Biochemist: The target is a response regulator transcription factor from Bacillota, possibly just one domain of it.

Target sequence: MKKPFDLELLLVKIKAILRRTYEYKHLEKEYLDEDTSYDIVRGRFVYQNKVLELTKSEGKIMSTLLGQRGNWVTREQLMMTLWNTDEFVTDATLSVHISRLRNKLKELTNGKDIIKTKKGVGYYID

Starting minibinder: SDDAIFELFEIVINAKNPIVKINFLRTIFEEANTKEDIKYLLEKIIEVVKKTKDKKKKKKYLLLFKVFYRHGGKDDKEIQELLKEIEKLVAQ

This is the structural model for those sequences.
Amino acid sequence: MKKPFDLELLLVKIKAILRRTYEYKHLEKEYLDEDTSYDIVRGRFVYQNKVLELTKSEGKIMSTLLGQRGNWVTREQLMMTLWNTDEFVTDATLSVHISRLRNKLKELTNGKDIIKTKKGVGYYID
Amino acid sequence: SDDAIFELFEIVINAKNPIVKINFLRTIFEEANTKEDIKYLLEKIIEVVKKTKDKKKKKKYLLLFKVFYRHGGKDDKEIQELLKEIEKLVAQ
């Protein structure tokens, strides 16, 4: 009986995102600050002259968080975006992947906390 | 229509690009932002799971359910019962 929101408009918006998949290639670099950039296509960080190659899972985590830059991303959202990989990522292993990625980024950047975490909320890149 | 919501779910679960998929979820939450909206989405996911035989696809729908559940449904008794229901359906 009731339609709680405009479902047809929502479907149109979703299909428009699908049509723009090609355009995401134009966001191949994301500058986090004047010293730090992330190559989204290649899955690598650059800090000054240092390069850090990420694993497939780490790269997908970064792509998800940067796709929502400035907004909190829940564990469930992250797992949903990772599920379509060949790598099996469970709730039990996600924290390990995040911790390892955070440590790699801190080591690369001499201590910057690029991925923010908040218990009960999720993950965030400023 | 019901066909539109089921098409929406299929688009979301099958998207492989993580940037695209997270943008789908954001777009859904911009439009579906009340408890009643979330309950509607959750009930429709259960309907799809009842029709689905593929265990892997059922697990994807359970994960999608949990995304919506976490977004707006955790404190609601009726929605908590929906979680129990879908967990049973997927475990079969």
């Amino acid at each position: 009986m009731k339609k709680p929101f405009d479902l047809e408009l929502l479907l149109v918006k979703i299909k428009a995102i699908l049509r723009r998949t090609y355009e995401y290639k134009h966001l191949e670099k994301e500058y986090l600050d004047e010293d730090t950039s992330y190559d989204i296509v290649r899955g690598r960080f650059v800090y000054q002259n240092k390069v850090l190659e990420l694993t497939k899972s780490e790269g997908k985590i970064m792509s998800t968080l940067l796709g929502q830059r400035g907004n909190w991303v829940t564990r469930e959202q992250l797992m949903m975006t990772l599920w379509n990989t060949d790598e099996f990522v469970t709730d039990a292993t996600l924290s390990v992947h995040i911790s390892r990625l955070r440590n790699k980024l801190k080591e690369l950047t001499n201590g910057k906390d690029i991925i923010k975490t908040k218990k009960g909320v999720g993950y965030y890149i400023d | 229509s019901d066909d539109a919501i089921f098409e929406l779910f299929e688009i979301v679960i099958n998207a492989k690009n993580p940037i695209v998929k997270i943008n789908f979820l954001r777009t859904i939450f911009e439009e579906a932002n009340t408890k009643e909206d979330i309950k509607y989405l959750l009930e429709k996911i259960i309907e799809v799971v009842k029709k689905t035989k593929d265990k892997k696809k059922k697990k994807k729908y359970l994960l999608l359910f949990k995304v919506f559940y976490r977004h707006g449904g955790k404190d609601d008794k009726e929605i908590q019962e929906l979680l129990k229901e879908i967990e049973k359906l997927v475990a079969q």

Every structure and outcome we discuss is computed, not measured.

Binder A4 rests against target L7. Would ordering A4Q give me a better predicted binder?

Structural biologist: Yes, a better predicted binder, and it becomes the running best. Glutamine keeps target L7 and reaches L11, which binder E7 lets go. The longer side chain probably covers more of this hydrophobic patch.

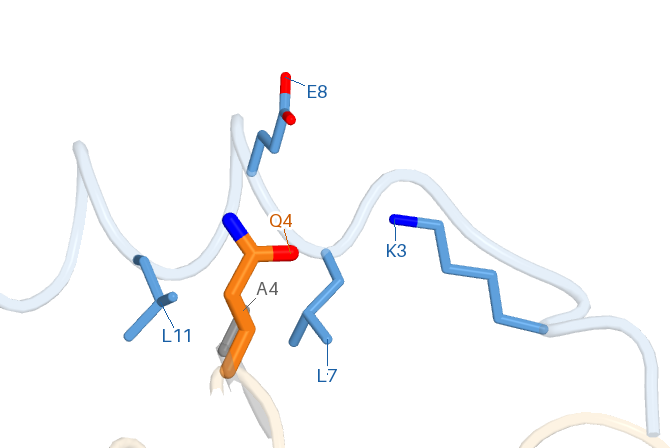
A4Q beside target K3, L7, E8 and L11, with the old side chain gray, the new one orange and target residues blue. Dashes in these pictures mark polar contacts in a single prediction; a bond that most other predictions lack is treated as absent in the text.

Biochemist: Next come L25K, R26Y, Y40L and L64M. The original residues touch target Q77, Q68, the M1/K3/P4/F5 patch and, faintly, M80, respectively. Would dropping this mutant mean missing a better predicted binder?

Structural biologist: No, predicted binding declines steeply, and the model cannot place the binder reliably. Losing tyrosine's broad ring may matter, but no substitution is isolated.

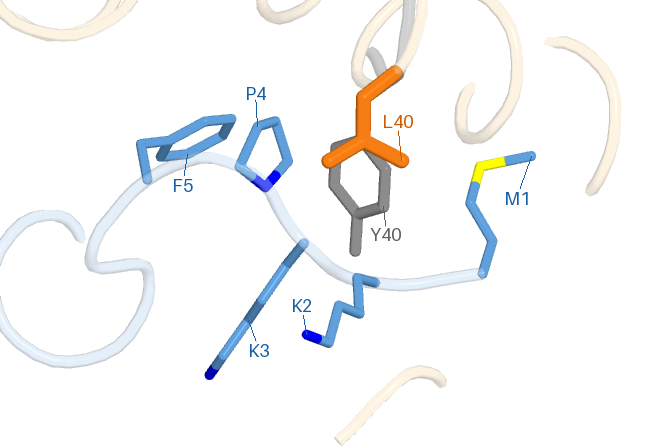
Y40L, overlaid on the earlier pose, near target M1 through F5.

Biochemist: Is F24Y with D37S, L63K and R70Y predicted to bind more tightly than the running best? Binder F24 meets target I14, I17 and L18; D37 meets P4 and F5; L63 meets M79, M80 and W83; and R70 touches T74, salt-bridges E76 and hydrogen-bonds to the G120 and V121 backbone.

Structural biologist: No, far less tightly in the prediction, with no dependable arrangement. Putting charge on a greasy patch and removing arginine's polar network are both plausible causes.

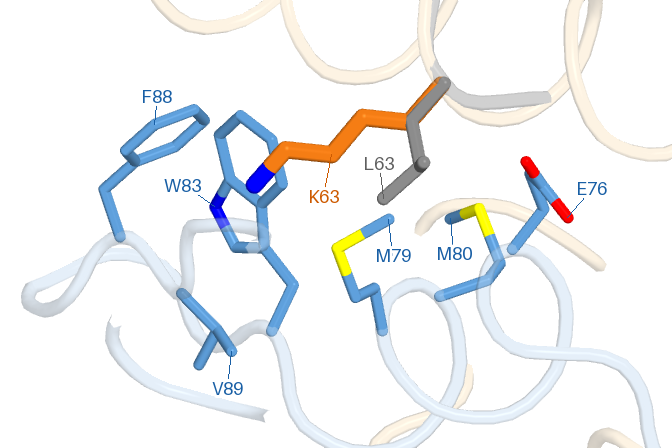
L63K, overlaid on the earlier pose, near target E76, M79, M80, W83 and F88.

Biochemist: Binder I22 nestles among target T64, G67, Q68, Q77 and T81. Does I22M weaken modelled binding?

Structural biologist: Yes, it is predicted to be weaker. Methionine trades target G67 for V73, while neighboring binder residues I19, N23 and L25 lose contacts. Its longer chain may unsettle the local fit.

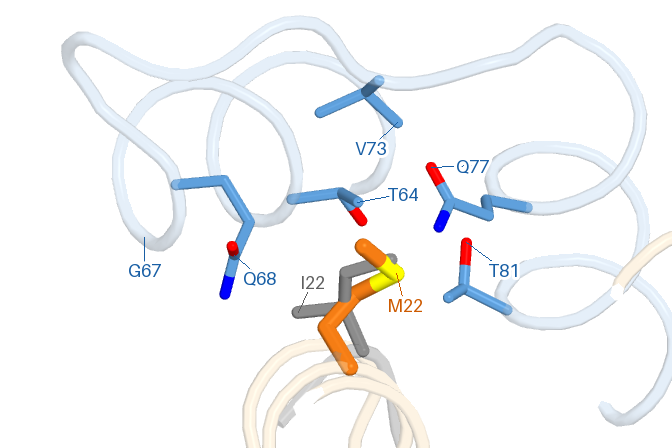
I22M among target T64, G67, Q68, V73, Q77 and T81.

Biochemist: Up, down or flat for L63I, where the binder's leucine lies against target M79, M80 and W83?

Structural biologist: Predicted binding goes down. Isoleucine keeps those partners, and small shifts elsewhere don't clearly explain the decline. Branching nearer the backbone may suit this helix less well.

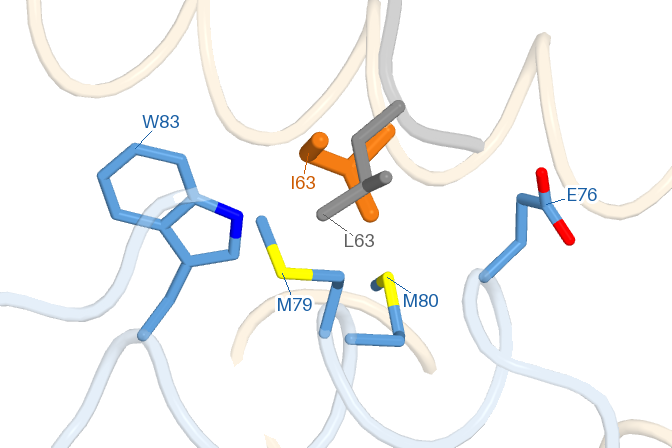
L63I near target E76, M79, M80 and W83.

Biochemist: Is F24Y alone expected to be a stronger binder? The phenylalanine sits on target I14, I17 and L18.

Structural biologist: No, it's modelled as weaker. Tyrosine loses target L18, and binder I22 loses target T81. The added hydroxyl probably fits this nonpolar surface poorly.

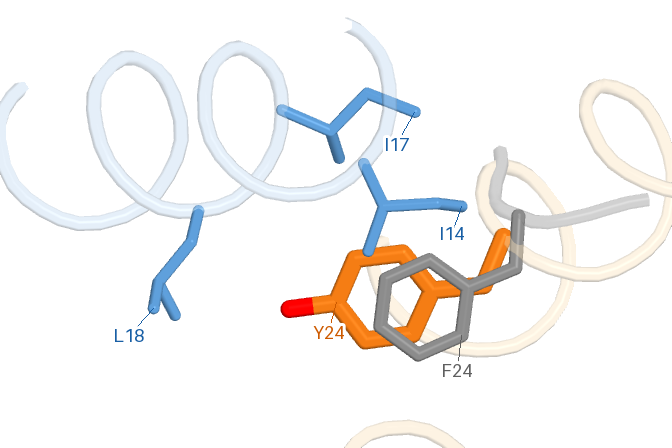
F24Y against target I14, I17 and L18.

Biochemist: Binder I19 touches target S63 and G67. Would ordering I19V get me something better?

Structural biologist: No, a much worse predicted binder, with an uncertain position on the target. Small target residues leave room to fill, and valine may be too short.

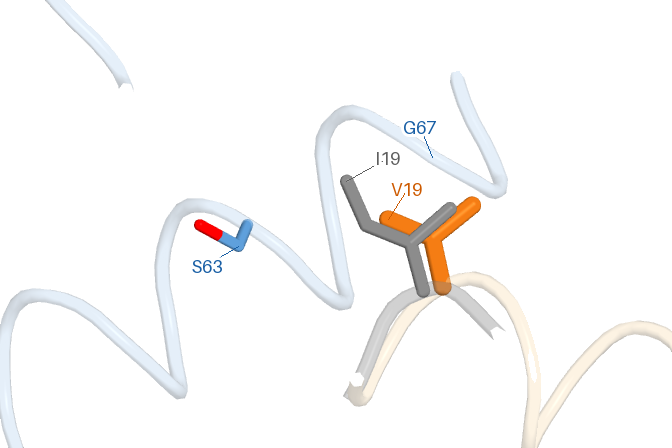
I19V beside target S63 and G67.

Biochemist: Binder L64 only grazes target M80. Would I miss an improvement by skipping L64I?

Structural biologist: No, computed binding falls sharply and no trustworthy complex emerges. So faint a contact doesn't explain that; the change may disturb the binder's own helix packing.

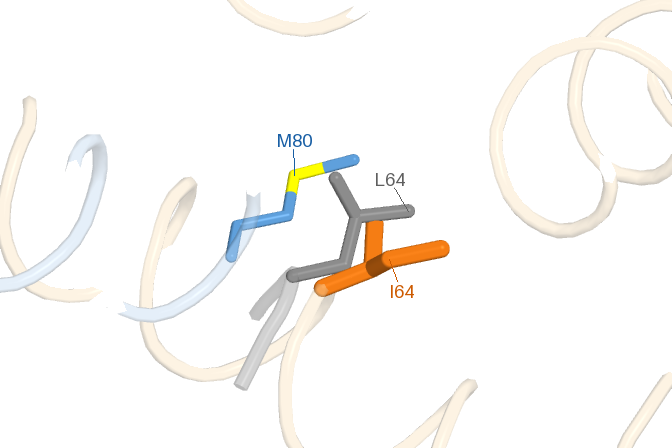
L64I near target M80.

Biochemist: Does combining I11V, V20L, A32L and K66R tighten computed binding? Binder I11 contacts target I14 and L18, V20 contacts T21, A32 contacts F5, and K66 brushes E76.

Structural biologist: No, the prediction is less tight. Binder L20 adds target I17 and L18, but V11 loses L18 and scarcely reaches I14. The other two keep their partners. The loss at binder position 11 may outweigh the gain, though it isn't isolated.

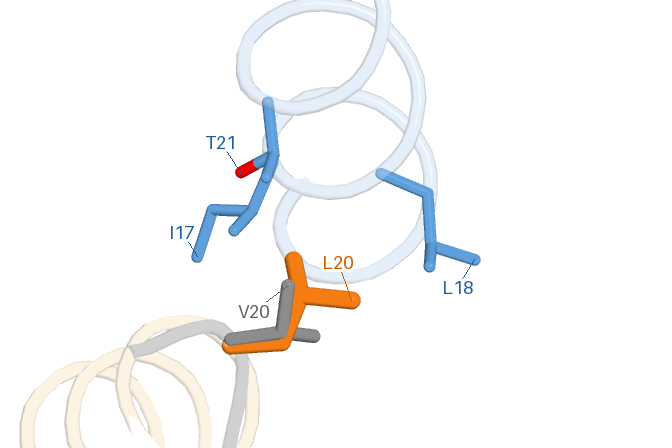
V20L near target I17, L18 and T21.

Biochemist: Are D3E, F24Y, R26N and L63I together expected to weaken it? Binder D3 has no lasting partner, R26 touches target Q68, and F24 and L63 occupy their hydrophobic patches.

Structural biologist: Yes, predicted binding is far weaker, and the docking is unresolved. F24Y and L63I each hurt alone, so their costs may accumulate.

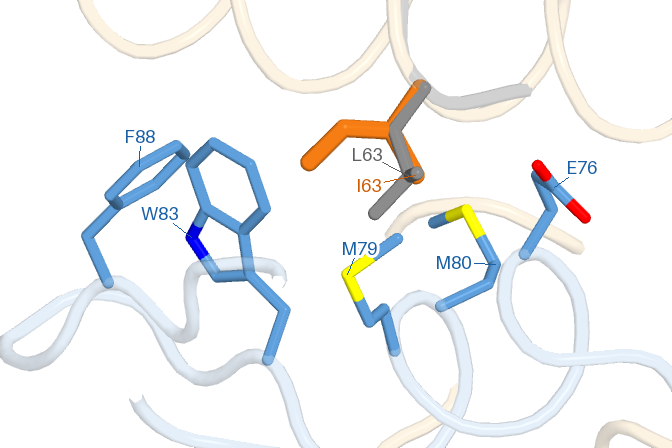
L63I, overlaid on the earlier pose, near target E76, M79, M80, W83 and F88.

Biochemist: Up, down or flat for R26L, replacing the binder arginine against target Q68?

Structural biologist: Far down in the prediction, without a reliable placement. Leucine lacks arginine's reach and hydrogen-bonding groups, which this polar spot probably favors.

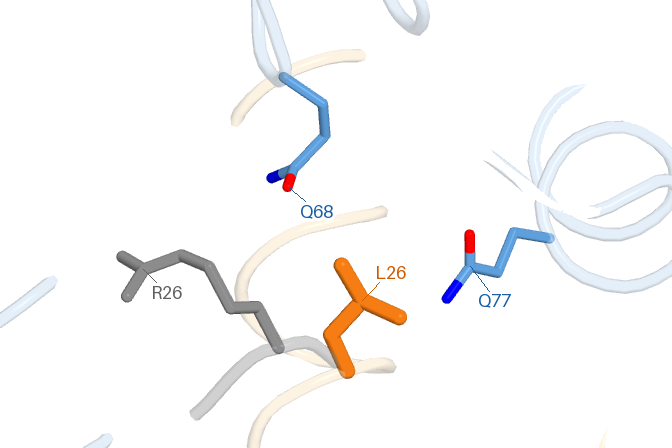
R26L near target Q68 and Q77.

Biochemist: Binder E43 makes no consistent target contact. Is E43D modelled as stronger?

Structural biologist: No, it's expected to bind about as well, so it isn't kept. Aspartate retains the charge and touches target M1, a peripheral contact that apparently adds little.

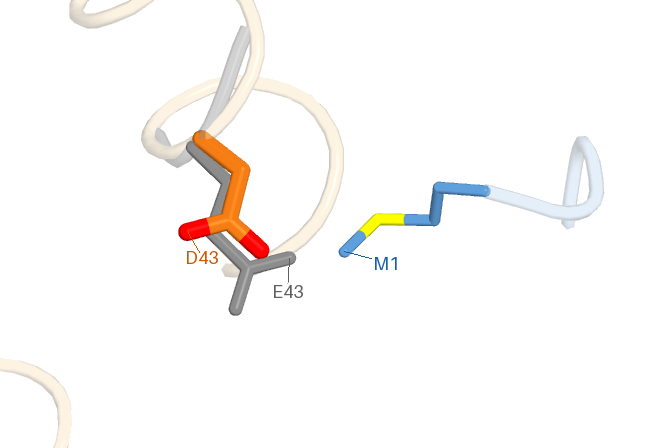
E43D near target M1.

Biochemist: Would E31D, D37E, Y40M and K59R together be a better order? Binder E31 touches target L10 and salt-bridges K13; D37 touches P4 and F5; Y40 covers those two plus M1 and K3; and K59 touches W83.

Structural biologist: No, a worse predicted binder. Binder D31 keeps its contacts and R59 adds target F88, but E37 and M40 retain only F5. Thinner coverage of the target's N-terminus may be responsible.

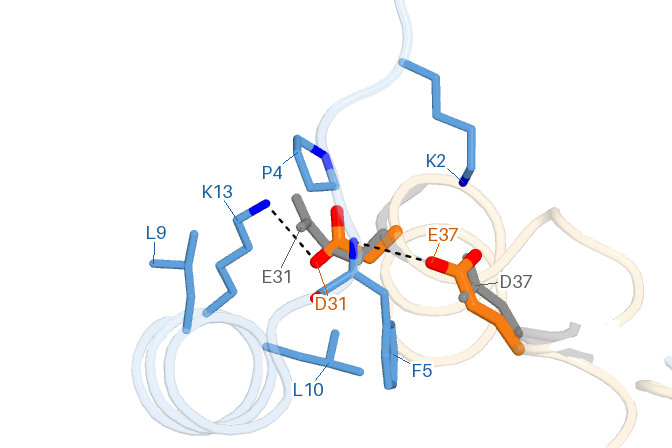
E31D and D37E near target K2, P4, F5, L9, L10 and K13.

Biochemist: Binder L8 lies against target L10, L11 and I14. Would leaving out L8F cost me a better predicted binder?

Structural biologist: No, modelled binding declines. The ring adds target L7, but binder T27 loses target I14, suggesting that extra bulk displaces neighboring contacts.

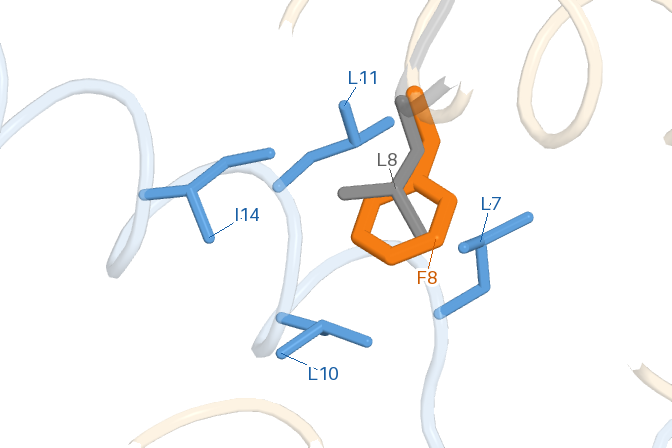
L8F among target L7, L10, L11 and I14.

Biochemist: Is I22T predicted to bind more tightly? That's the isoleucine among target T64, G67, Q68, Q77 and T81 again.

Structural biologist: No, far less tightly by prediction, and the pose is doubtful. Threonine is branched too, but smaller and polar. Given methionine's result, this site seems to need both isoleucine's shape and its hydrophobicity.

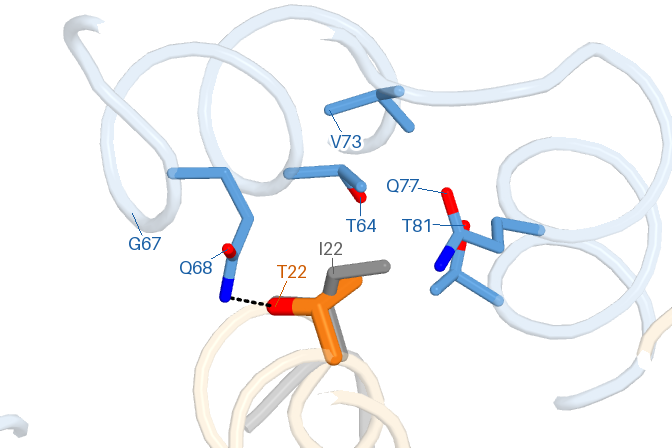
I22T among target T64, G67, Q68, V73, Q77 and T81.

Biochemist: Do I13E, F24M, D37G and K60F make computed binding weaker? Binder I13 touches target M80; F24 touches I14, I17 and L18; D37 touches P4 and F5; and K60 touches M80 and W83.

Structural biologist: Not weaker; predicted binding is far stronger, and this becomes the running best. Binder M24 and F60 keep their predecessors' partners, while E13 and G37 largely withdraw. Binder R26 gains a hydrogen bond to the target's W72 backbone, though K21 loses one to M80. Phenylalanine may suit target M80 and W83 better than lysine, and flexible methionine may settle more snugly, but no single substitution can take the credit.

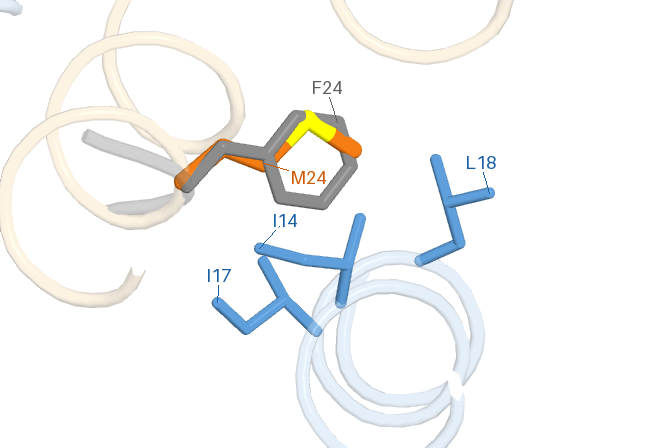
F24M against target I14, I17 and L18.

Biochemist: On that design, binder E31 touches target L10 and salt-bridges K13. Up, down or flat for E31L?

Structural biologist: Down, as computed. Leucine adds target L9 and still touches L10 and K13, but forfeits the salt bridge. Charge pairing seems worth more here than extra hydrophobic contact.

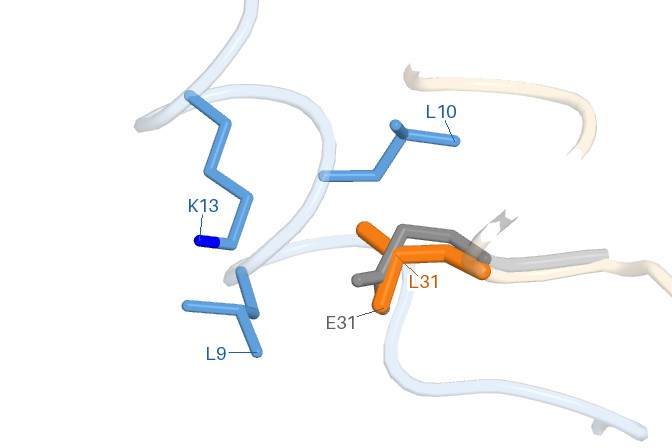
E31L near target L9, L10 and K13.

Biochemist: Is the K59Q, L63H, L64V and R70H mutant expected to be stronger? Binder K59 skims target W83; L63 contacts M79, M80 and W83; L64 contacts M80; and R70 holds T74, E76 and the G120 and V121 backbone.

Structural biologist: No, it's predicted to be much weaker. Binder Q59 and V64 keep their partners. H63 hydrogen-bonds to the target's M79 backbone and keeps W83 but loses M80, while H70 only brushes E76. Losing arginine's network and leucine's packing probably contributes.

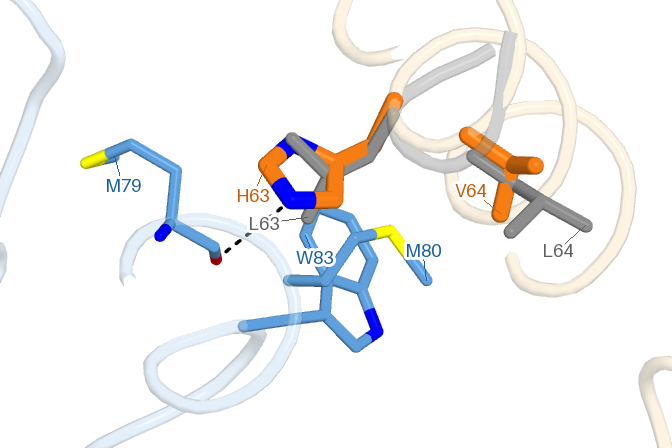
L63H and L64V near target M79, M80 and W83, with the old binder overlaid on the new pose.

Biochemist: Would ordering E31K, E36L, F60V and L63E together improve on the running best? Binder E31 pairs with target K13, E36 grazes P4, and F60 and L63 share M80 and W83.

Structural biologist: No, it's a far worse predicted binder that cannot be positioned with confidence. Lysine may repel target K13, while valine and glutamate would cover the hydrophobic patch poorly. Their effects can't be separated.

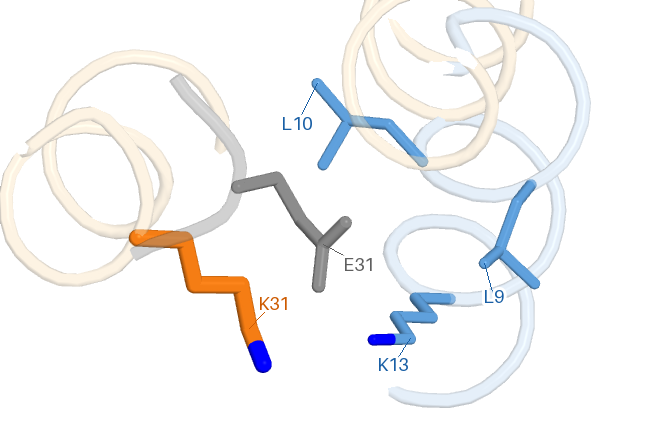
E31K, overlaid on the earlier pose, near target L9, L10 and K13.

Biochemist: Which design is best overall?

Structural biologist: The one carrying A4Q, I13E, F24M, D37G and K60F. Its modelled interface is confident, and its predicted binding is far better than the start's.

Final sequence: SDDQIFELFEIVENAKNPIVKINMLRTIFEEANTKEGIKYLLEKIIEVVKKTKDKKKKKFYLLLFKVFYRHGGKDDKEIQELLKEIEKLVAQ

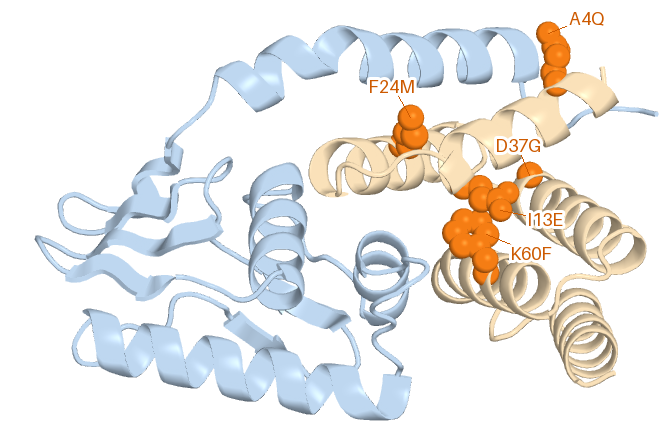
The final complex, with the target pale blue, the binder pale orange and side chains changed from the start as orange spheres.

Biochemist: What does this target want from a binder?

Structural biologist: The predictions favor well-fitted nonpolar side chains on two patches. Along the target's L7 to L18 helix, that means binder L8, I11 and M24, with Q4 at the edge. Around target M79, M80 and W83, it means binder L63, L64 and F60. Between the patches, binder I19 and I22 are favored against the target helix bearing G67, while binder Y40 covers the target's N-terminus.

They also favor polar anchors: binder E31 with target K13, R26 with Q68 and the W72 backbone, and R70 with E76 and the nearby backbone. The evidence for I11, M24, Y40, F60 and R70 comes from contacts and combined substitutions, so it is less direct.

The predictions argue against leucine at binder 26 or 31, tyrosine at 24 and extra bulk at 8. Even conservative swaps at binder 19, 22, 63 and 64 lower predicted binding, so side-chain shape appears to matter alongside hydrophobicity.